# Shaping a minibinder against the surface of NusG

A protein surface that mixes hydrophobic and charged side chains poses two problems at once. A binder has to cover the nonpolar groups closely, and it has to supply a partner for each polar group that it takes away from water. The target here is the bacterial transcription termination/antitermination protein NusG, and the binder is a helical miniprotein of 70 residues.

Target sequence: MARQWYILHTYSGFEEQVKTAMLERIKQLGQEESFGEILVPTEQVVEMVKGAKKTSARKFFPGYILLNVDLNDETWHTVRGTPKVTGFVGNDLHPEPLPDEDAMKIIGRIRDGAMKPKPKVSYEVGDVVRVVDGPFANFQGVVDNVNPDKGRVRVMVSIFGRETPVELEFIQVVSA

Starting binder: DEEEEAMERFVERHRDFYEEYIPNMYYIFLALMKMLKRAGNDRRARRRLRRFLRELFRAMLRYFREYYAQ

This is the structural model for those sequences.
Amino acid sequence: MARQWYILHTYSGFEEQVKTAMLERIKQLGQEESFGEILVPTEQVVEMVKGAKKTSARKFFPGYILLNVDLNDETWHTVRGTPKVTGFVGNDLHPEPLPDEDAMKIIGRIRDGAMKPKPKVSYEVGDVVRVVDGPFANFQGVVDNVNPDKGRVRVMVSIFGRETPVELEFIQVVSA
Amino acid sequence: DEEEEAMERFVERHRDFYEEYIPNMYYIFLALMKMLKRAGNDRRARRRLRRFLRELFRAMLRYFREYYAQ
């Protein structure tokens, strides 16, 4: 058996429609033996909302599908002939498969969706952070105020020994 | 090239978070970086891979922010 995993590009928003259409084409052409799974990559996210946990599946790689196939001229045409498929990622004519060890890590986690319950982390007043985006990138500062509901933080950035208050989003800072 | 290195450094710096909380994005990011390095002089493939990497990285940043929010 020579099935390998590939990344397939589709028009964004059509991932499930492509999966369904491709499965129909595979069946119509009698190629089920050459194909394994077709997976739309998602990530399950656990959030704390007012003390309650919520789990949601989120599509995190719009326009891409993971495809397990024994790729040859016949199956290549089956895939490329599916509506809304734009091509294989990388070299479309001679696609390179994902290395098996990487593919197994990705596929196993996508199927399981098992997530450890983790609370969201917020910054606290007094935390030392470094700015990673924006006009103050690479400066360090101390958190002065936190608005966790909005994901914003006020950081006292030290510039030449003078502290300047800067309003930032959590994604603009990291722990120093 | 500089952007790619910056993305790689950020993801590596926060490896424990990504591997623990959103591992599928993390491993796809690593796979795409490998494919980009292997693409060599194939400008079309590299351009597509860079676009994919940027979109994925923006999503990874959004989840990082949500992790740090209440």

All structures and changes in binding described here come from computation, not from experiment. Each design introduces one or two substitutions into the best binder so far, called the incumbent, and is compared with it. The first incumbent is the starting binder, which cannot be placed reliably on the target.

## The flanks of the binder's helices

The first design, Y68F, is predicted to be indistinguishable from the incumbent. It removes a hydroxyl near the end of binder helix 3, and the remaining ring makes no lasting contact with NusG.

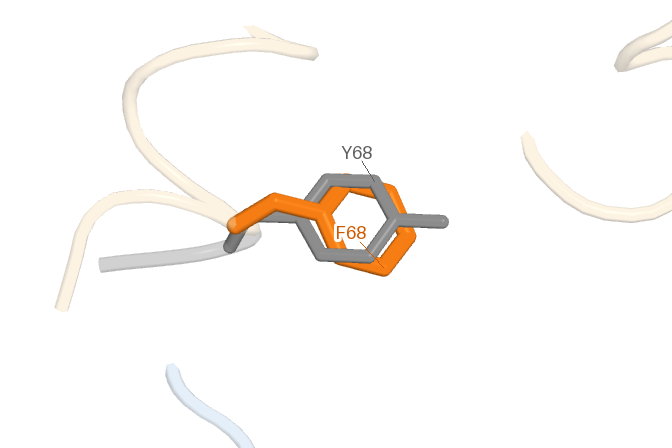
Y68F, with no target residue near enough to draw and the old binder overlaid on the new pose; in all close-ups the old side chain is gray, the new one orange and target residues blue. The close-ups each come from a single predicted structure, whose polar contacts are dashed; the description keeps to bonds found in a majority of the models.

E20R + Y68M probably leaves the binder holding the target just as tightly. A charge reversal in helix 1 accompanies a flexible replacement for the ring in helix 3, but the modelled placement stays uncertain.

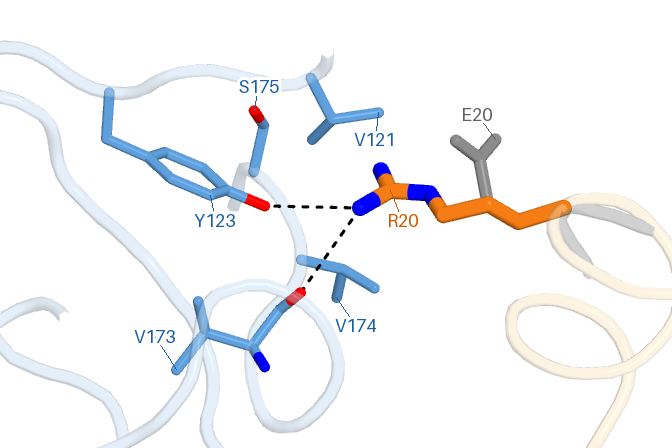
E20R near target V121, Y123 and V173, with the old binder overlaid on the new pose.

Swap in Y21T + Y68I and the expected binding is again about the same. Tyrosines in helices 1 and 3 give way to smaller, β-branched residues, with no dependable pose from which to read contacts.

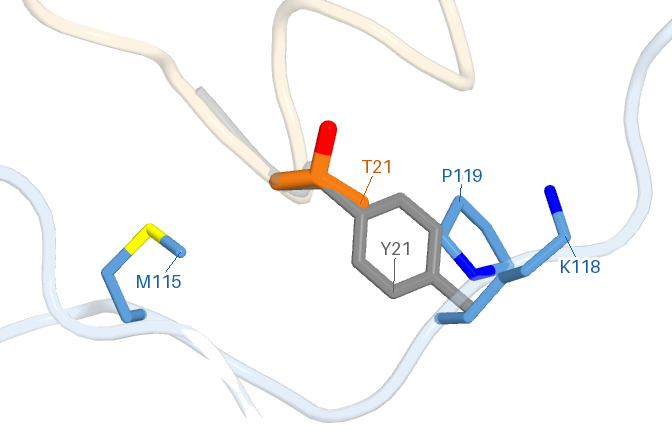
Y21T near target M115, K118 and P119, with the old binder overlaid on the new pose.

Y67R also registers as level with the incumbent in the prediction. The arginine, in helix 3, donates a hydrogen bond to the backbone of target V46 and lies against E47, yet these contacts bring no evident advantage.

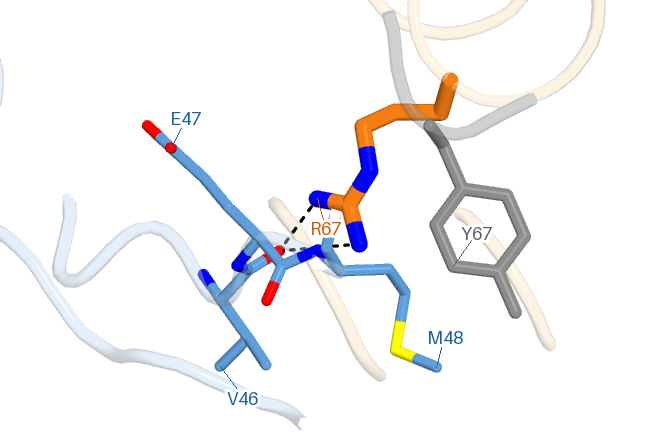
Y67R beside target V46, E47 and M48, with the old binder overlaid on the new pose.

A31V probably leaves affinity where it was. Valine adds nonpolar bulk to helix 2, but the model still cannot settle where the binder sits.

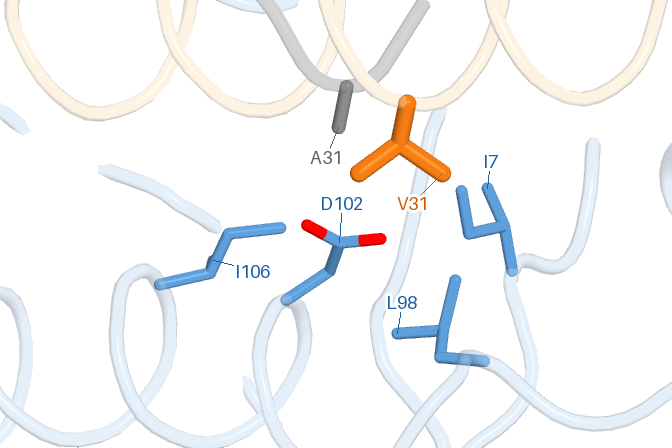
A31V with target I7, L98, D102 and I106.

With E66A + Y68M, the binder is predicted to behave like the incumbent. Removing an acid and a ring from the end of helix 3 leaves the pose unresolved. No replacement tried at position 68 has made a discernible difference.

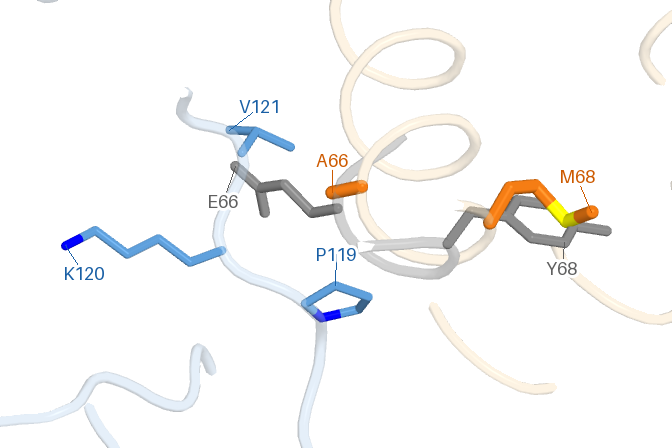
E66A + Y68M near target P119, K120 and V121, with the old binder overlaid on the new pose.

A59R is likewise computed to be neutral. A long cation replaces a methyl group in helix 3 without producing a trustworthy complex.

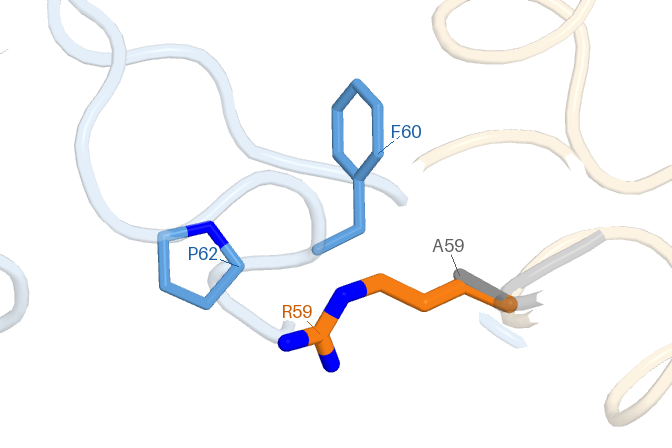
A59R near target F60 and P62, with the old binder overlaid on the new pose.

## Helix 2 and its approach from helix 1

P23L + R38E probably leaves the binder holding the target less tightly. It removes the proline at the start of helix 2 and reverses a charge near the far end. Either the lost backbone constraint or the new acid could be responsible, and with neither binder reliably placed, contacts cannot decide between them.

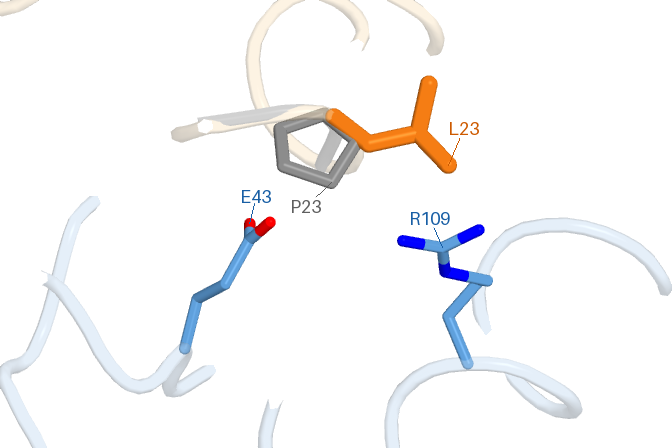
P23L near target E43 and R109, with the old binder overlaid on the new pose.

Introduce E20D and predicted binding stays about the same. The helix 1 side chain shortens while keeping its charge, and the placement remains in doubt.

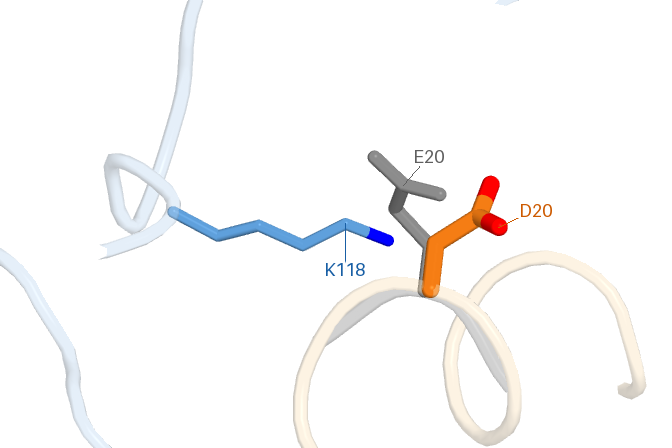
E20D near target K118, with the old binder overlaid on the new pose.

M35L + E55Q comes out as probably indistinguishable from the incumbent. One hydrophobe replaces another in helix 2 and an acid becomes an amide in helix 3, again without a defined interface. The starting binder remains the incumbent.

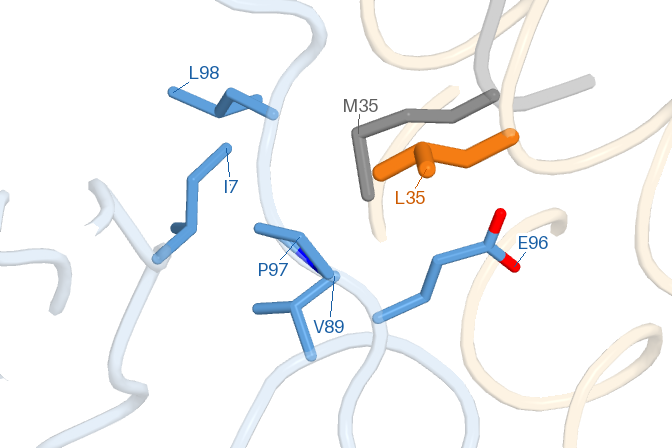
M35L with target I7, V89 and L98.

N24S + L32I is predicted to leave the binder holding the target more tightly, and a credible pose now appears. Near the start of helix 2, S24 hydrogen-bonds to target E43 through both its backbone and its side chain, and rests against I110. Further along the helix, I32 only grazes target I7.

A small hydroxyl seems well suited to meeting a carboxylate in close quarters. The contacts thus point toward the serine, although neither substitution is tested alone. Both are carried forward in the new incumbent.

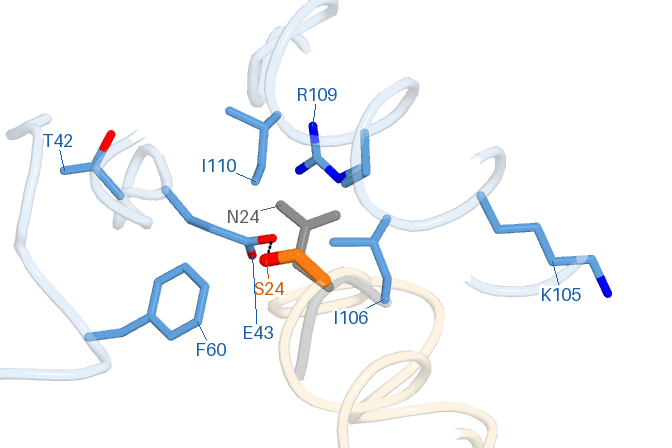
N24S among target E43, F60, I106, R109 and I110.

## Helix 3 and the edges of the interface

Swap in R48M + F52Y and the binder is expected to bind much like the incumbent. In helix 3, R48 hydrogen-bonds to the backbone of target F88 and G90, whereas methionine has no comparable donor and keeps no stable contact. F52 lies against target I7, F61, Y64 and V89. Tyrosine retains Y64 and V89, exchanges the others for H9, and makes a hydrogen bond from its backbone to Y64.

The pose also shifts. Binder I32 reaches target Y64 and V89, and binder E55 hydrogen-bonds to H9, while binder A31 and K34 lose their packing against D102 and M35 leaves E96. Gains and losses may cancel, and neither substitution is kept.

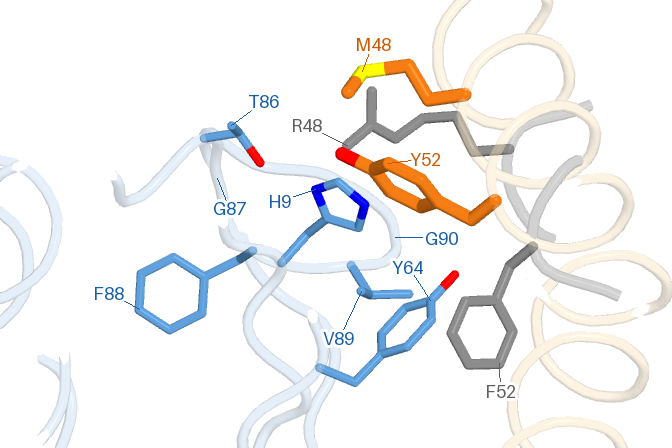
R48M + F52Y with target H9, Y64, F88, V89 and G90.

I22V + Y63E is rated as probably no different from the incumbent. Shortening the binder's loop residue 22 reduces its packing against target E43 to a glancing touch. In helix 3, a tyrosine that only brushes target K118 becomes a glutamate paired with R58. That salt bridge may offset the lost packing, or both may matter little.

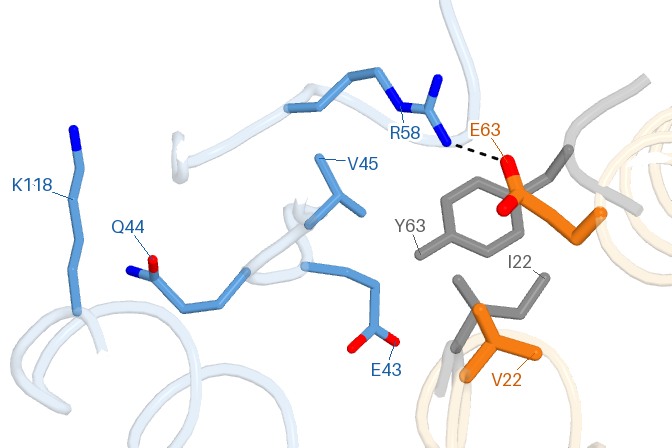
I22V + Y63E with target E43, V45, R58 and K118.

A69T probably leaves the strength of binding unchanged. The alanine at the tip of helix 3 has no persistent partner, and threonine merely skims target P148, G151 and F170. Elsewhere, binder S24 gains contact with F60 and binder Y21 loses P119.

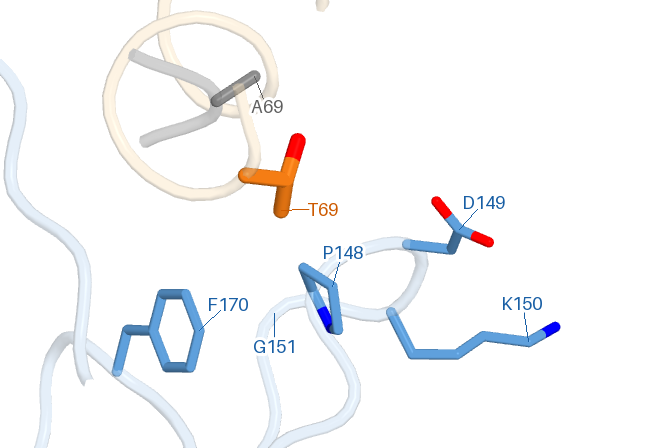
A69T near target P148, G151 and F170.

With P23Q + S24K, the binder ends up far weaker in the prediction. In the incumbent, P23 rests against target R109, while S24 bonds to E43 and touches I110. After the substitutions, the binder can no longer be positioned with confidence.

Lysine might seem a natural partner for E43, but it is much longer than serine and would bring a positive charge near R109. Crowding or repulsion is therefore plausible. So is a cost from losing the proline, which is also replaced in the unfavorable P23L + R38E design. The pair is discarded.

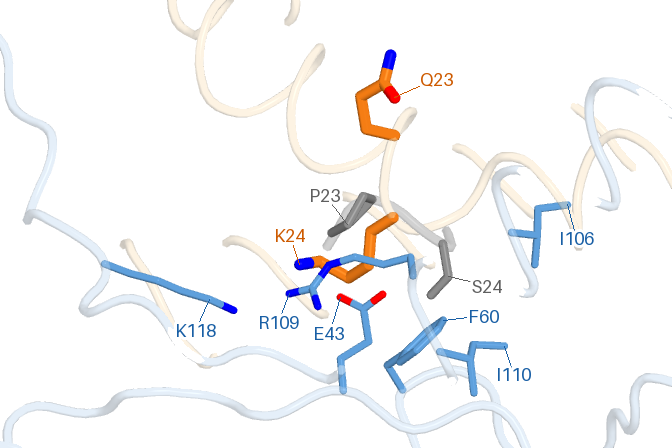
P23Q + S24K near target E43, R109 and I110, with the variant overlaid on the earlier design's pose.

A45T is predicted to be on a par with the incumbent. The helix 3 alanine sits against target N91, whereas threonine only brushes G90 and N91. The pose moves, bringing binder S24 against F60 and breaking the hydrogen bond from binder D42 to N91. The extra bulk appears to buy nothing at this edge.

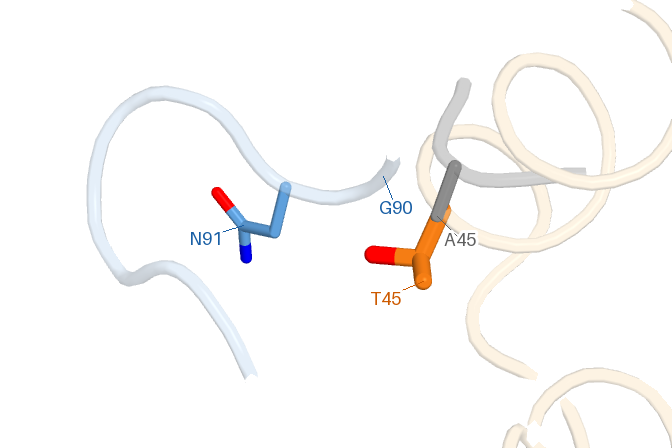
A45T beside target G90 and N91.

## The target's strand face and adjacent helix

F52H probably leaves the binder holding the target more tightly. Histidine gives up the phenylalanine's contacts with target I7 and F61, lies against H9, Y64 and V89, and hydrogen-bonds to Y64. As the pose shifts, binder M25 meets P62, I32 meets V89, and E55 bonds to H9. Binder A31 and K34 lose their packing against D102, and M35 loses E96.

Much of this rearrangement also occurs with R48M + F52Y, which brings no predicted gain, so the shift alone is an insufficient explanation. The compact imidazole may fit better by offering both a ring face and a side-chain hydrogen bond. Alternatively, losing R48 may have masked a benefit of tyrosine. F52H stands alone here and joins the incumbent.

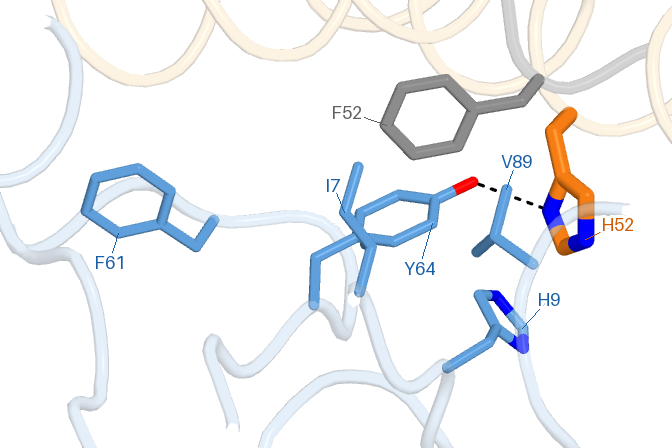
F52H among target I7, H9, F61, Y64 and V89.

Swap in Y27E + K34R and the result is predicted to be a far stronger binder. In helix 2, Y27 lies against K105, I106 and R109 of the target's helix. Glutamate preserves those contacts and adds a salt bridge to R109, a natural match for this basic patch. R34 keeps the salt bridge that lysine makes with target D102, though it also approaches the like charge of K105.

Binder M25, I28 and I32 all gain contact with target Y64, while binder Y67 loses K118. The new ion pair and the fuller cover of Y64 plausibly explain the improvement, but the credit cannot be divided between the substitutions. Both are retained.

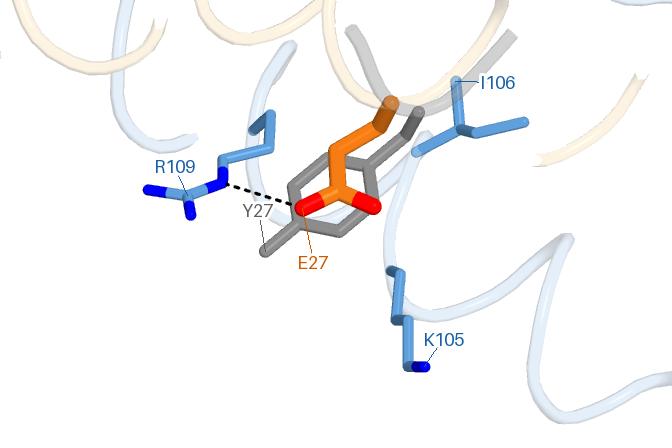
Y27E against target K105, I106 and R109.

## The assembled interface

The best design carries N24S + Y27E + L32I + K34R + F52H. It is predicted to bind far better than the starting binder, with a confidently modelled interface.

Final binder: DEEEEAMERFVERHRDFYEEYIPSMYEIFLAIMRMLKRAGNDRRARRRLRRHLRELFRAMLRYFREYYAQ

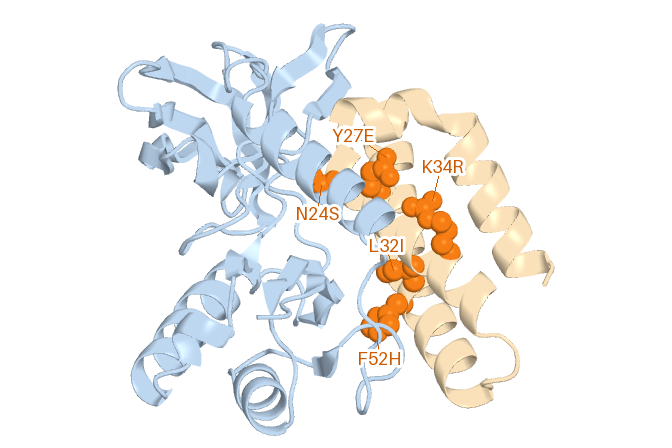
The final complex, with the target pale blue, the binder pale orange and the side chains that differ from the start as orange spheres.

The predictions favor a nonpolar center around target Y64 and V89, covered by binder M25, I28, I32, M35, L49 and L56. At position 52 they favor a small polar ring that can both lie against Y64 and hydrogen-bond to it, with E55 nearby to engage target H9. At the start of helix 2, the favored arrangement is proline at 23 followed by a small hydrogen-bonding residue at 24, facing target E43.

Along the target's helix, the models favor complementary charges: acids at binder positions 19 and 27 for R109, and bases at 34 and 38 for D102. At the periphery, binder R48 bonds to the backbone of G90, E66 pairs with R58, and Y21, Y63 and Y67 lie along the target segment around V46. Several of these positions are never varied, so their roles rest on the modelled structure alone.

The predictions argue against replacing P23 together with either a long cation at 24 or an acid at 38, the latter of which would face target D102 in the final pose. They also give little reason to rework the tip of helix 3, where none of the substitutions tried shifts the expected binding.